Substitutions in a minibinder against HpaR

The target is HpaR, the homoprotocatechuate degradation operon regulator from Hyphomicrobiales: MLPRDTRRSLPIALLRAREAVMSRFRPMLAEHGVTEQQWRTLRVLYEAGAIEAAELAQRACVLPPSLTRIIMALEERGLLTRTRHEKDGRRVLLDITDRGRTLIAAVTPESVAIYREMEAKFGKEEIERLLDQLESLVDAL

The starting binder has 64 residues: SEFEKEELYDEVMDAIGRILYDSLKEKGFDVNDFFDLDTMELKSKIDKKLKPFVDIFKFLINFR

The binder's first helix runs from target A30 and T35 toward L63 and P65. Its central loop reaches target P64, I71 and V92, and its second helix lies against target P65, T68 and R69. Every structure and binding effect described here is predicted by computation rather than measured. Each design is compared with the baseline, the best design so far.

What does L37->Y/D38->Y do in the binder's central loop?

Result: Computed binding goes down. In the baseline, L37 touches target P64, while D38 sits near the like-charged target E52 and shares a backbone hydrogen bond with target V92. The variant cannot be placed reliably, and neither tyrosine can be blamed alone.

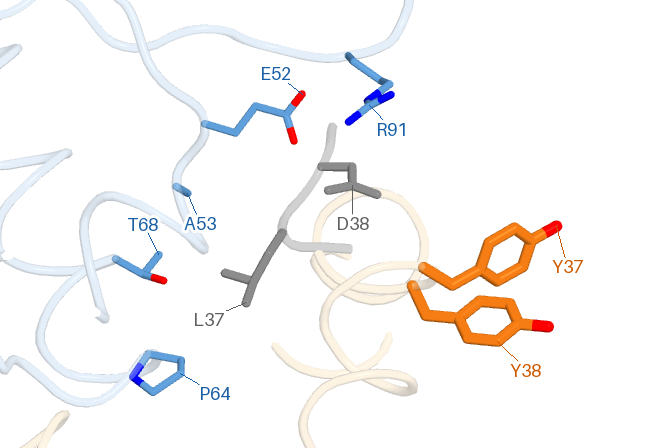
L37->Y/D38->Y overlaid on the baseline pose, with old side chains gray, new ones orange, and target residues, including E52, P64 and R91, blue. The close-ups each come from a single predicted structure, whose polar contacts are dashed; a bond that most other predictions lack is treated as absent in the text.

How does D14->F/F57->H, one substitution in each helix, fare?

Result: The pair is predicted to weaken binding, and its pose is uncertain. Phenylalanine cannot make D14's hydrogen bonds to target Q37 and S66, and histidine offers target P65 and T68 a more polar ring than F57. Either could matter.

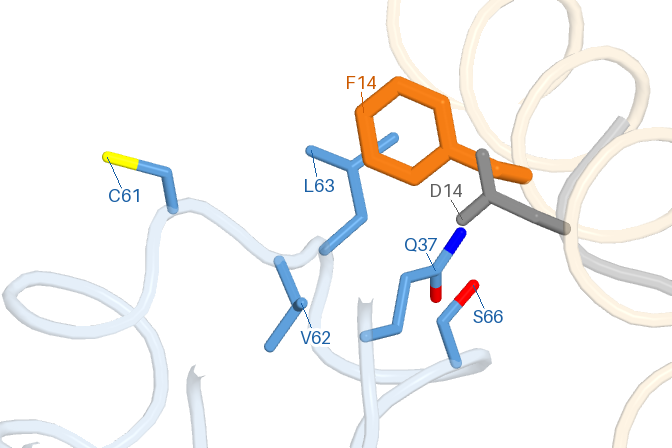
D14->F beside target Q37, L63 and S66.

What about Y21->F/F35->L, in the first helix and the loop?

Result: Computed binding goes down. Y21 ordinarily rests against target L63, P64 and P65, and F35 against target T68. Losing a hydroxyl or a ring may loosen that fit, but there is no dependable pose to check.

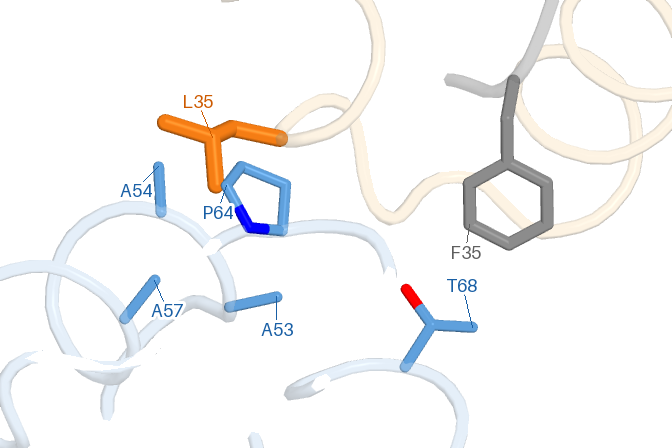
F35->L overlaid on the baseline pose near target P64 and T68.

Suppose the design is E11->Y/M40->Y. What follows?

Result: Binding is predicted to weaken. E11 has no consistent partner, whereas M40 reaches from the loop to target I71 and V92. A rigid ring may fit there less well than flexible methionine, though the variant's placement is unresolved.

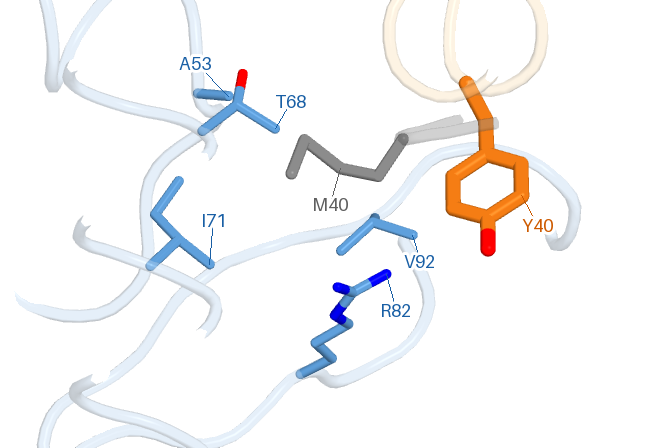
M40->Y overlaid on the baseline pose near target I71 and V92.

Where does E6->S/D14->H, both in the first helix, lead?

Result: Computed binding is about unchanged, and the baseline stays. Position 6 only grazes target T35 either way. H14 keeps the hydrogen bonds to target Q37 and S66, suggesting that they need no negative charge. Binder F3 loses contact with target A30 and G33.

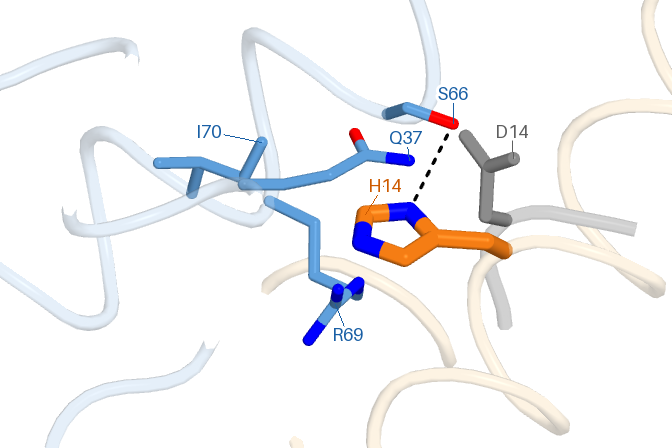
D14->H beside target Q37 and S66.

What happens with F57->T/L60->G in the second helix?

Result: Computed binding goes down, with no trustworthy pose. F57 and L60 together cover target P65, T68 and R69. Smaller residues probably give up that cover, and glycine may also destabilize the helix.

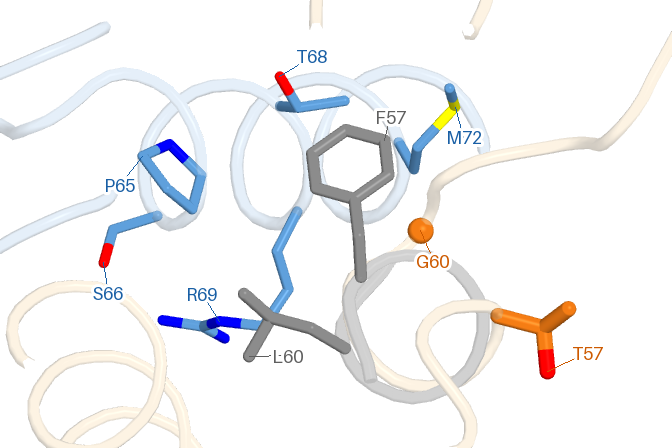
F57->T/L60->G overlaid on the baseline pose near target P65, T68 and R69.

And Y9->E/M13->V/L37->Y, spanning the first helix and the loop?

Result: Computed binding goes up, and this becomes the baseline. Where Y9 had no steady partner, E9 forms a salt bridge with target R69. V13 keeps methionine's contact with R69 and adds target P65. Y37 spreads beyond leucine's reach, meeting target A53, A54 and L67 as well as P64, a nonpolar patch that plausibly suits a broad ring. Elsewhere, binder E6 gains a hydrogen bond to target Q38, while D14 loses its bonds to target Q37 and S66. The credit cannot be divided among the three.

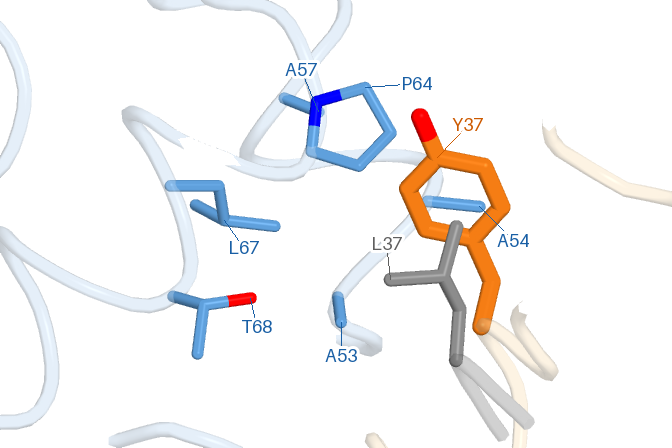
L37->Y among target A53, A54, P64 and L67.

What comes of F3->I/K45->D, again in the first helix and the loop?

Result: The pair is predicted to strengthen binding and is carried forward. I3 keeps phenylalanine's contacts with target A30, G33 and V34 but gives up L29 and T35. Position 45 has no lasting target contact before or after, and binder D10 loses its salt bridge with target R69. These contacts do not explain the gain.

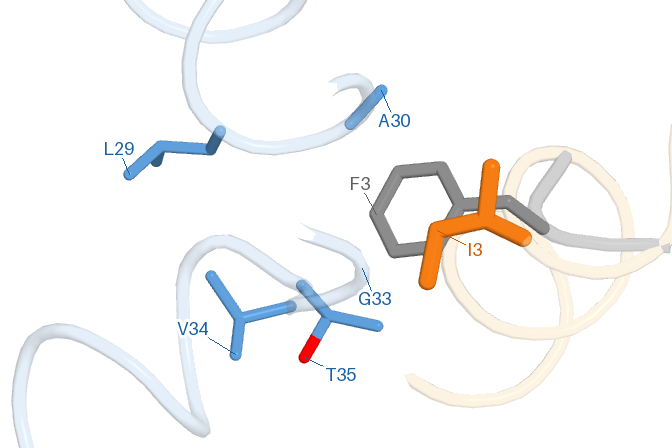
F3->I beside target A30, G33 and V34.

How does D38->Y/I61->V, in the loop and second helix, compare?

Result: Computed binding goes down sharply. In this baseline D38 lies against target R91, while I61 touches target T68 and hydrogen-bonds through its backbone to target R69. The variant has no reliable placement, as with the earlier design containing Y38.

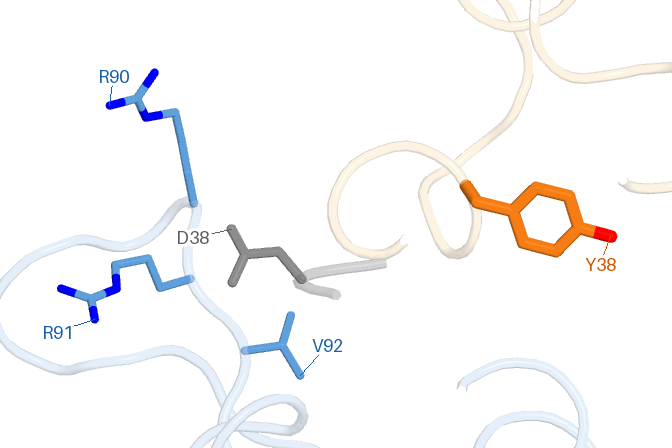
D38->Y overlaid on the baseline pose near target R90, R91 and V92.

What would you expect from E7->Q/D38->Y/K58->N?

Result: It is predicted to weaken binding greatly, leaving the pose undetermined. E7, in the first helix, touches target T35 and hydrogen-bonds to the backbone of target E36. K58, in the second, has no regular partner. Y38 is the recurring suspect, though it is not isolated.

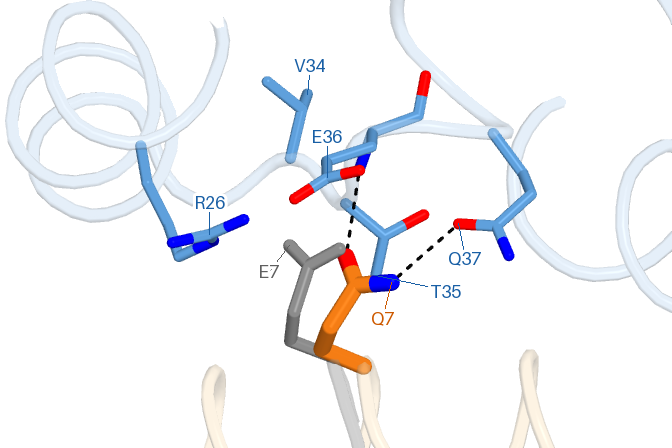
E7->Q near target T35, E36 and Q37.

Which way does E7->Q/Y37->N/I61->V go?

Result: Computed binding goes down. Q7 keeps glutamate's contacts without its charge beside target E36, and V61 touches target P65 and T68. N37 gains a backbone hydrogen bond with target A54 but loses tyrosine's contacts with target A53, P64 and L67. That lost coverage is a plausible cause, although other contacts shift too, with binder M40 leaving target I71.

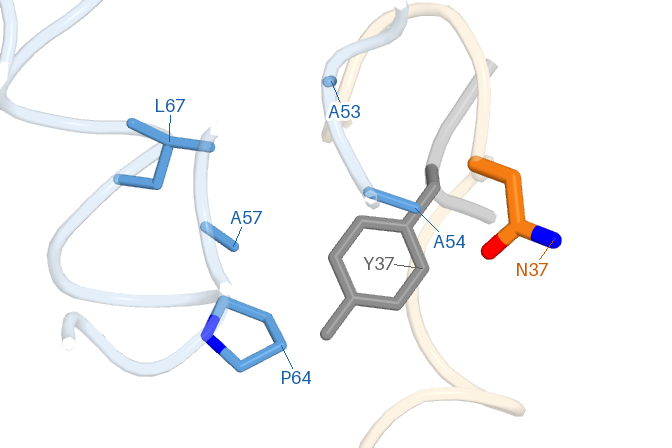
Y37->N among target A53, A54, P64 and L67.

Near the binder's C-terminus, what does I61->M/F63->Y do?

Result: The pair is predicted to weaken binding. M61 still touches target T68 but lacks the backbone hydrogen bond to target R69, while Y63 keeps its own. Binder D10 regains its salt bridge with R69, so the contacts offer no clear explanation.

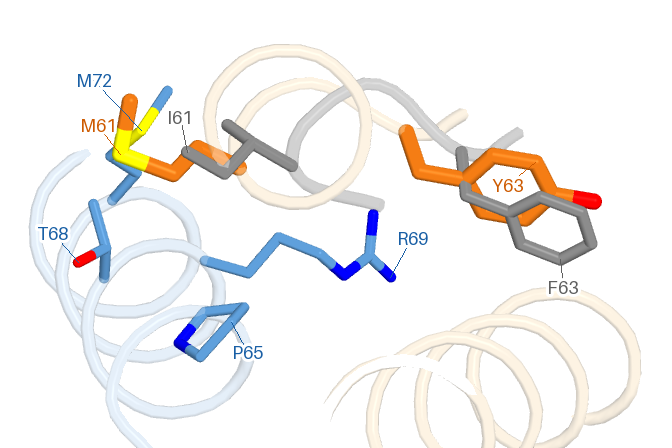
I61->M/F63->Y beside target T68, R69 and M72.

What is the effect of E7->Q/E9->Q in the first helix?

Result: Computed binding holds about level, and the baseline stays. Q7 removes a negative charge beside target E36, while Q9 gives up the salt bridge and only brushes target R69. A gain and a loss may cancel, or both may matter little.

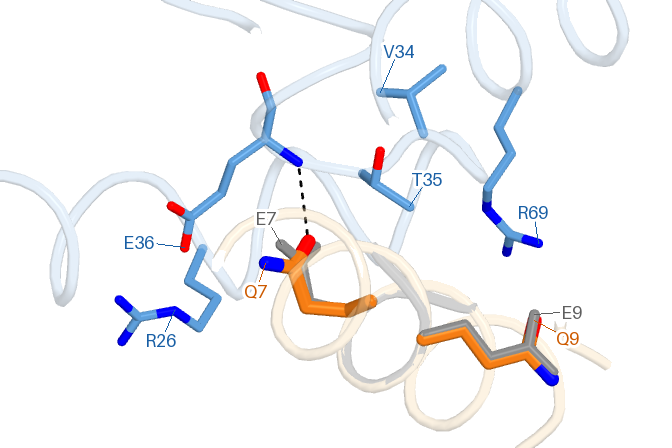
E7->Q/E9->Q with target T35, E36 and R69.

How about E7->Q/D38->Y?

Result: Computed binding goes down steeply, and no credible pose emerges. Since Q7 preserves the contacts with target T35 and E36 in other designs, Y38 is the likelier cause. Its bulk may not fit where aspartate meets target R91.

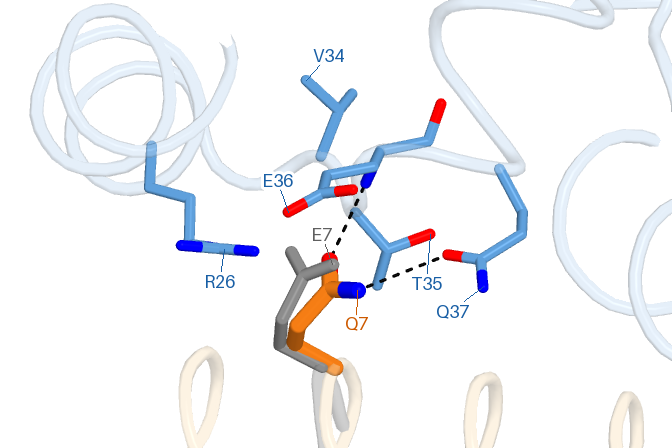
E7->Q beside target V34, T35 and E36.

And what of E7->Q/F57->Y, one in each helix?

Result: Computed binding goes up, making this the baseline. Y57 keeps phenylalanine's contacts with target P64 and P65 and adds a hydrogen bond to target T68, presumably through its hydroxyl. Q7 holds the backbone of target E36 without the charge repulsion. Binder D10 trades a backbone hydrogen bond to target Q37 for a salt bridge with target R69. Either substitution, or both, could be responsible.

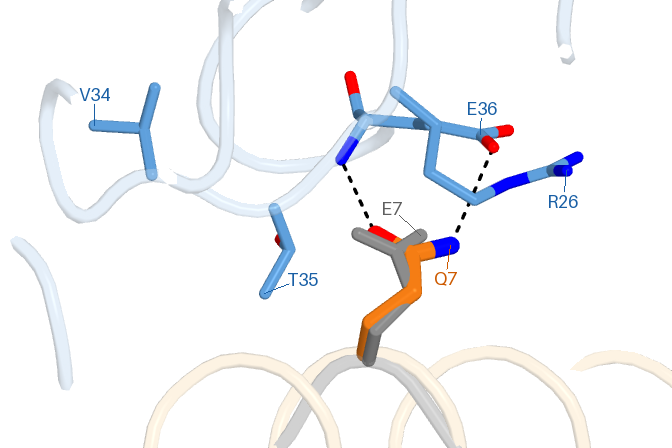
E7->Q with target R26, T35 and E36.

What does G17->S/D38->Y/M40->N bring to the first helix and the loop?

Result: Binding is predicted to weaken greatly, and the variant cannot be positioned with confidence. In the baseline, G17 skims target L63 and P65, D38 pairs backbones with target V92, and M40 nestles among target A53, L67, I71 and L94. Polar asparagine probably suits that hydrophobic pocket poorly, but Y38 could account for the drop by itself.

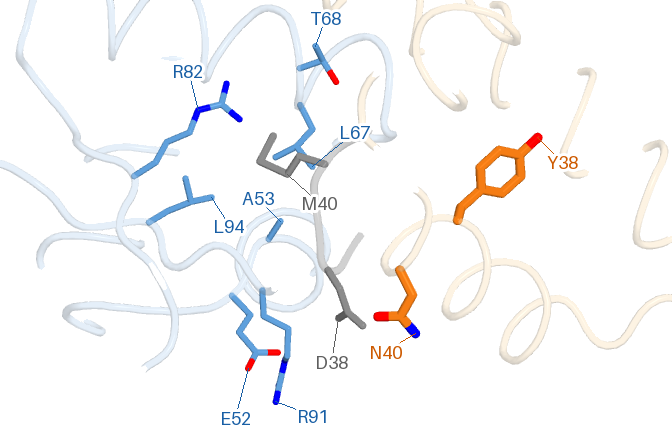
D38->Y/M40->N overlaid on the baseline pose near target E52, L67, R91 and L94.

The best design overall carries F3->I/E7->Q/Y9->E/M13->V/L37->Y/K45->D/F57->Y. Its computed binding is far above that of the start, and its interface is predicted with confidence.

Its sequence is: SEIEKEQLEDEVVDAIGRILYDSLKEKGFDVNDFFDYDTMELKSDIDKKLKPFVDIYKFLINFR

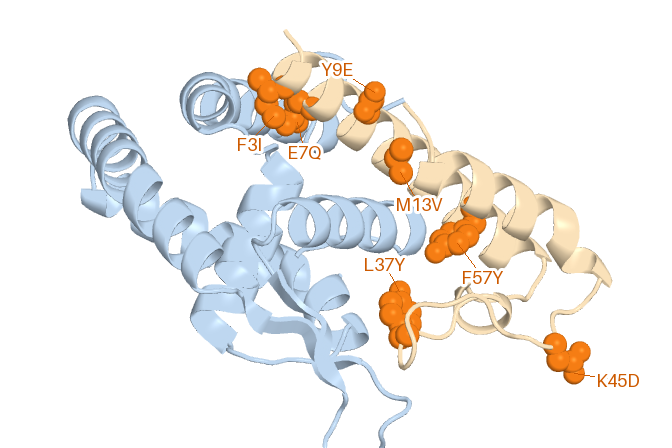
The final complex, with the target pale blue, the binder pale orange and side chains that differ from the start as orange spheres.

What, then, does HpaR want from a binder? The predictions favor nonpolar cover around target P64 and P65. Binder Y37 supplies a broad ring reaching target A54 and L67, and Y57 a ring that also hydrogen-bonds to target T68. Binder V13, Y21, F35, L60 and I61 complete this surface, while flexible M40 occupies the pocket by target I71 and L94.

Along the first helix, the favored design has hydrophobic I3 against target A30 and V34, neutral Q7 beside the acidic target E36, and acidic E9 and D10 facing target R69, although E9's charge may be dispensable. Because substitutions always come in groups, these individual preferences are inferences.

The predictions argue most consistently against tyrosine in place of binder D38, beside target R91 and V92: computed binding goes down in every design containing it. They also disfavor designs that shrink binder positions 35, 37, 57 or 60, or that replace M40 or I61.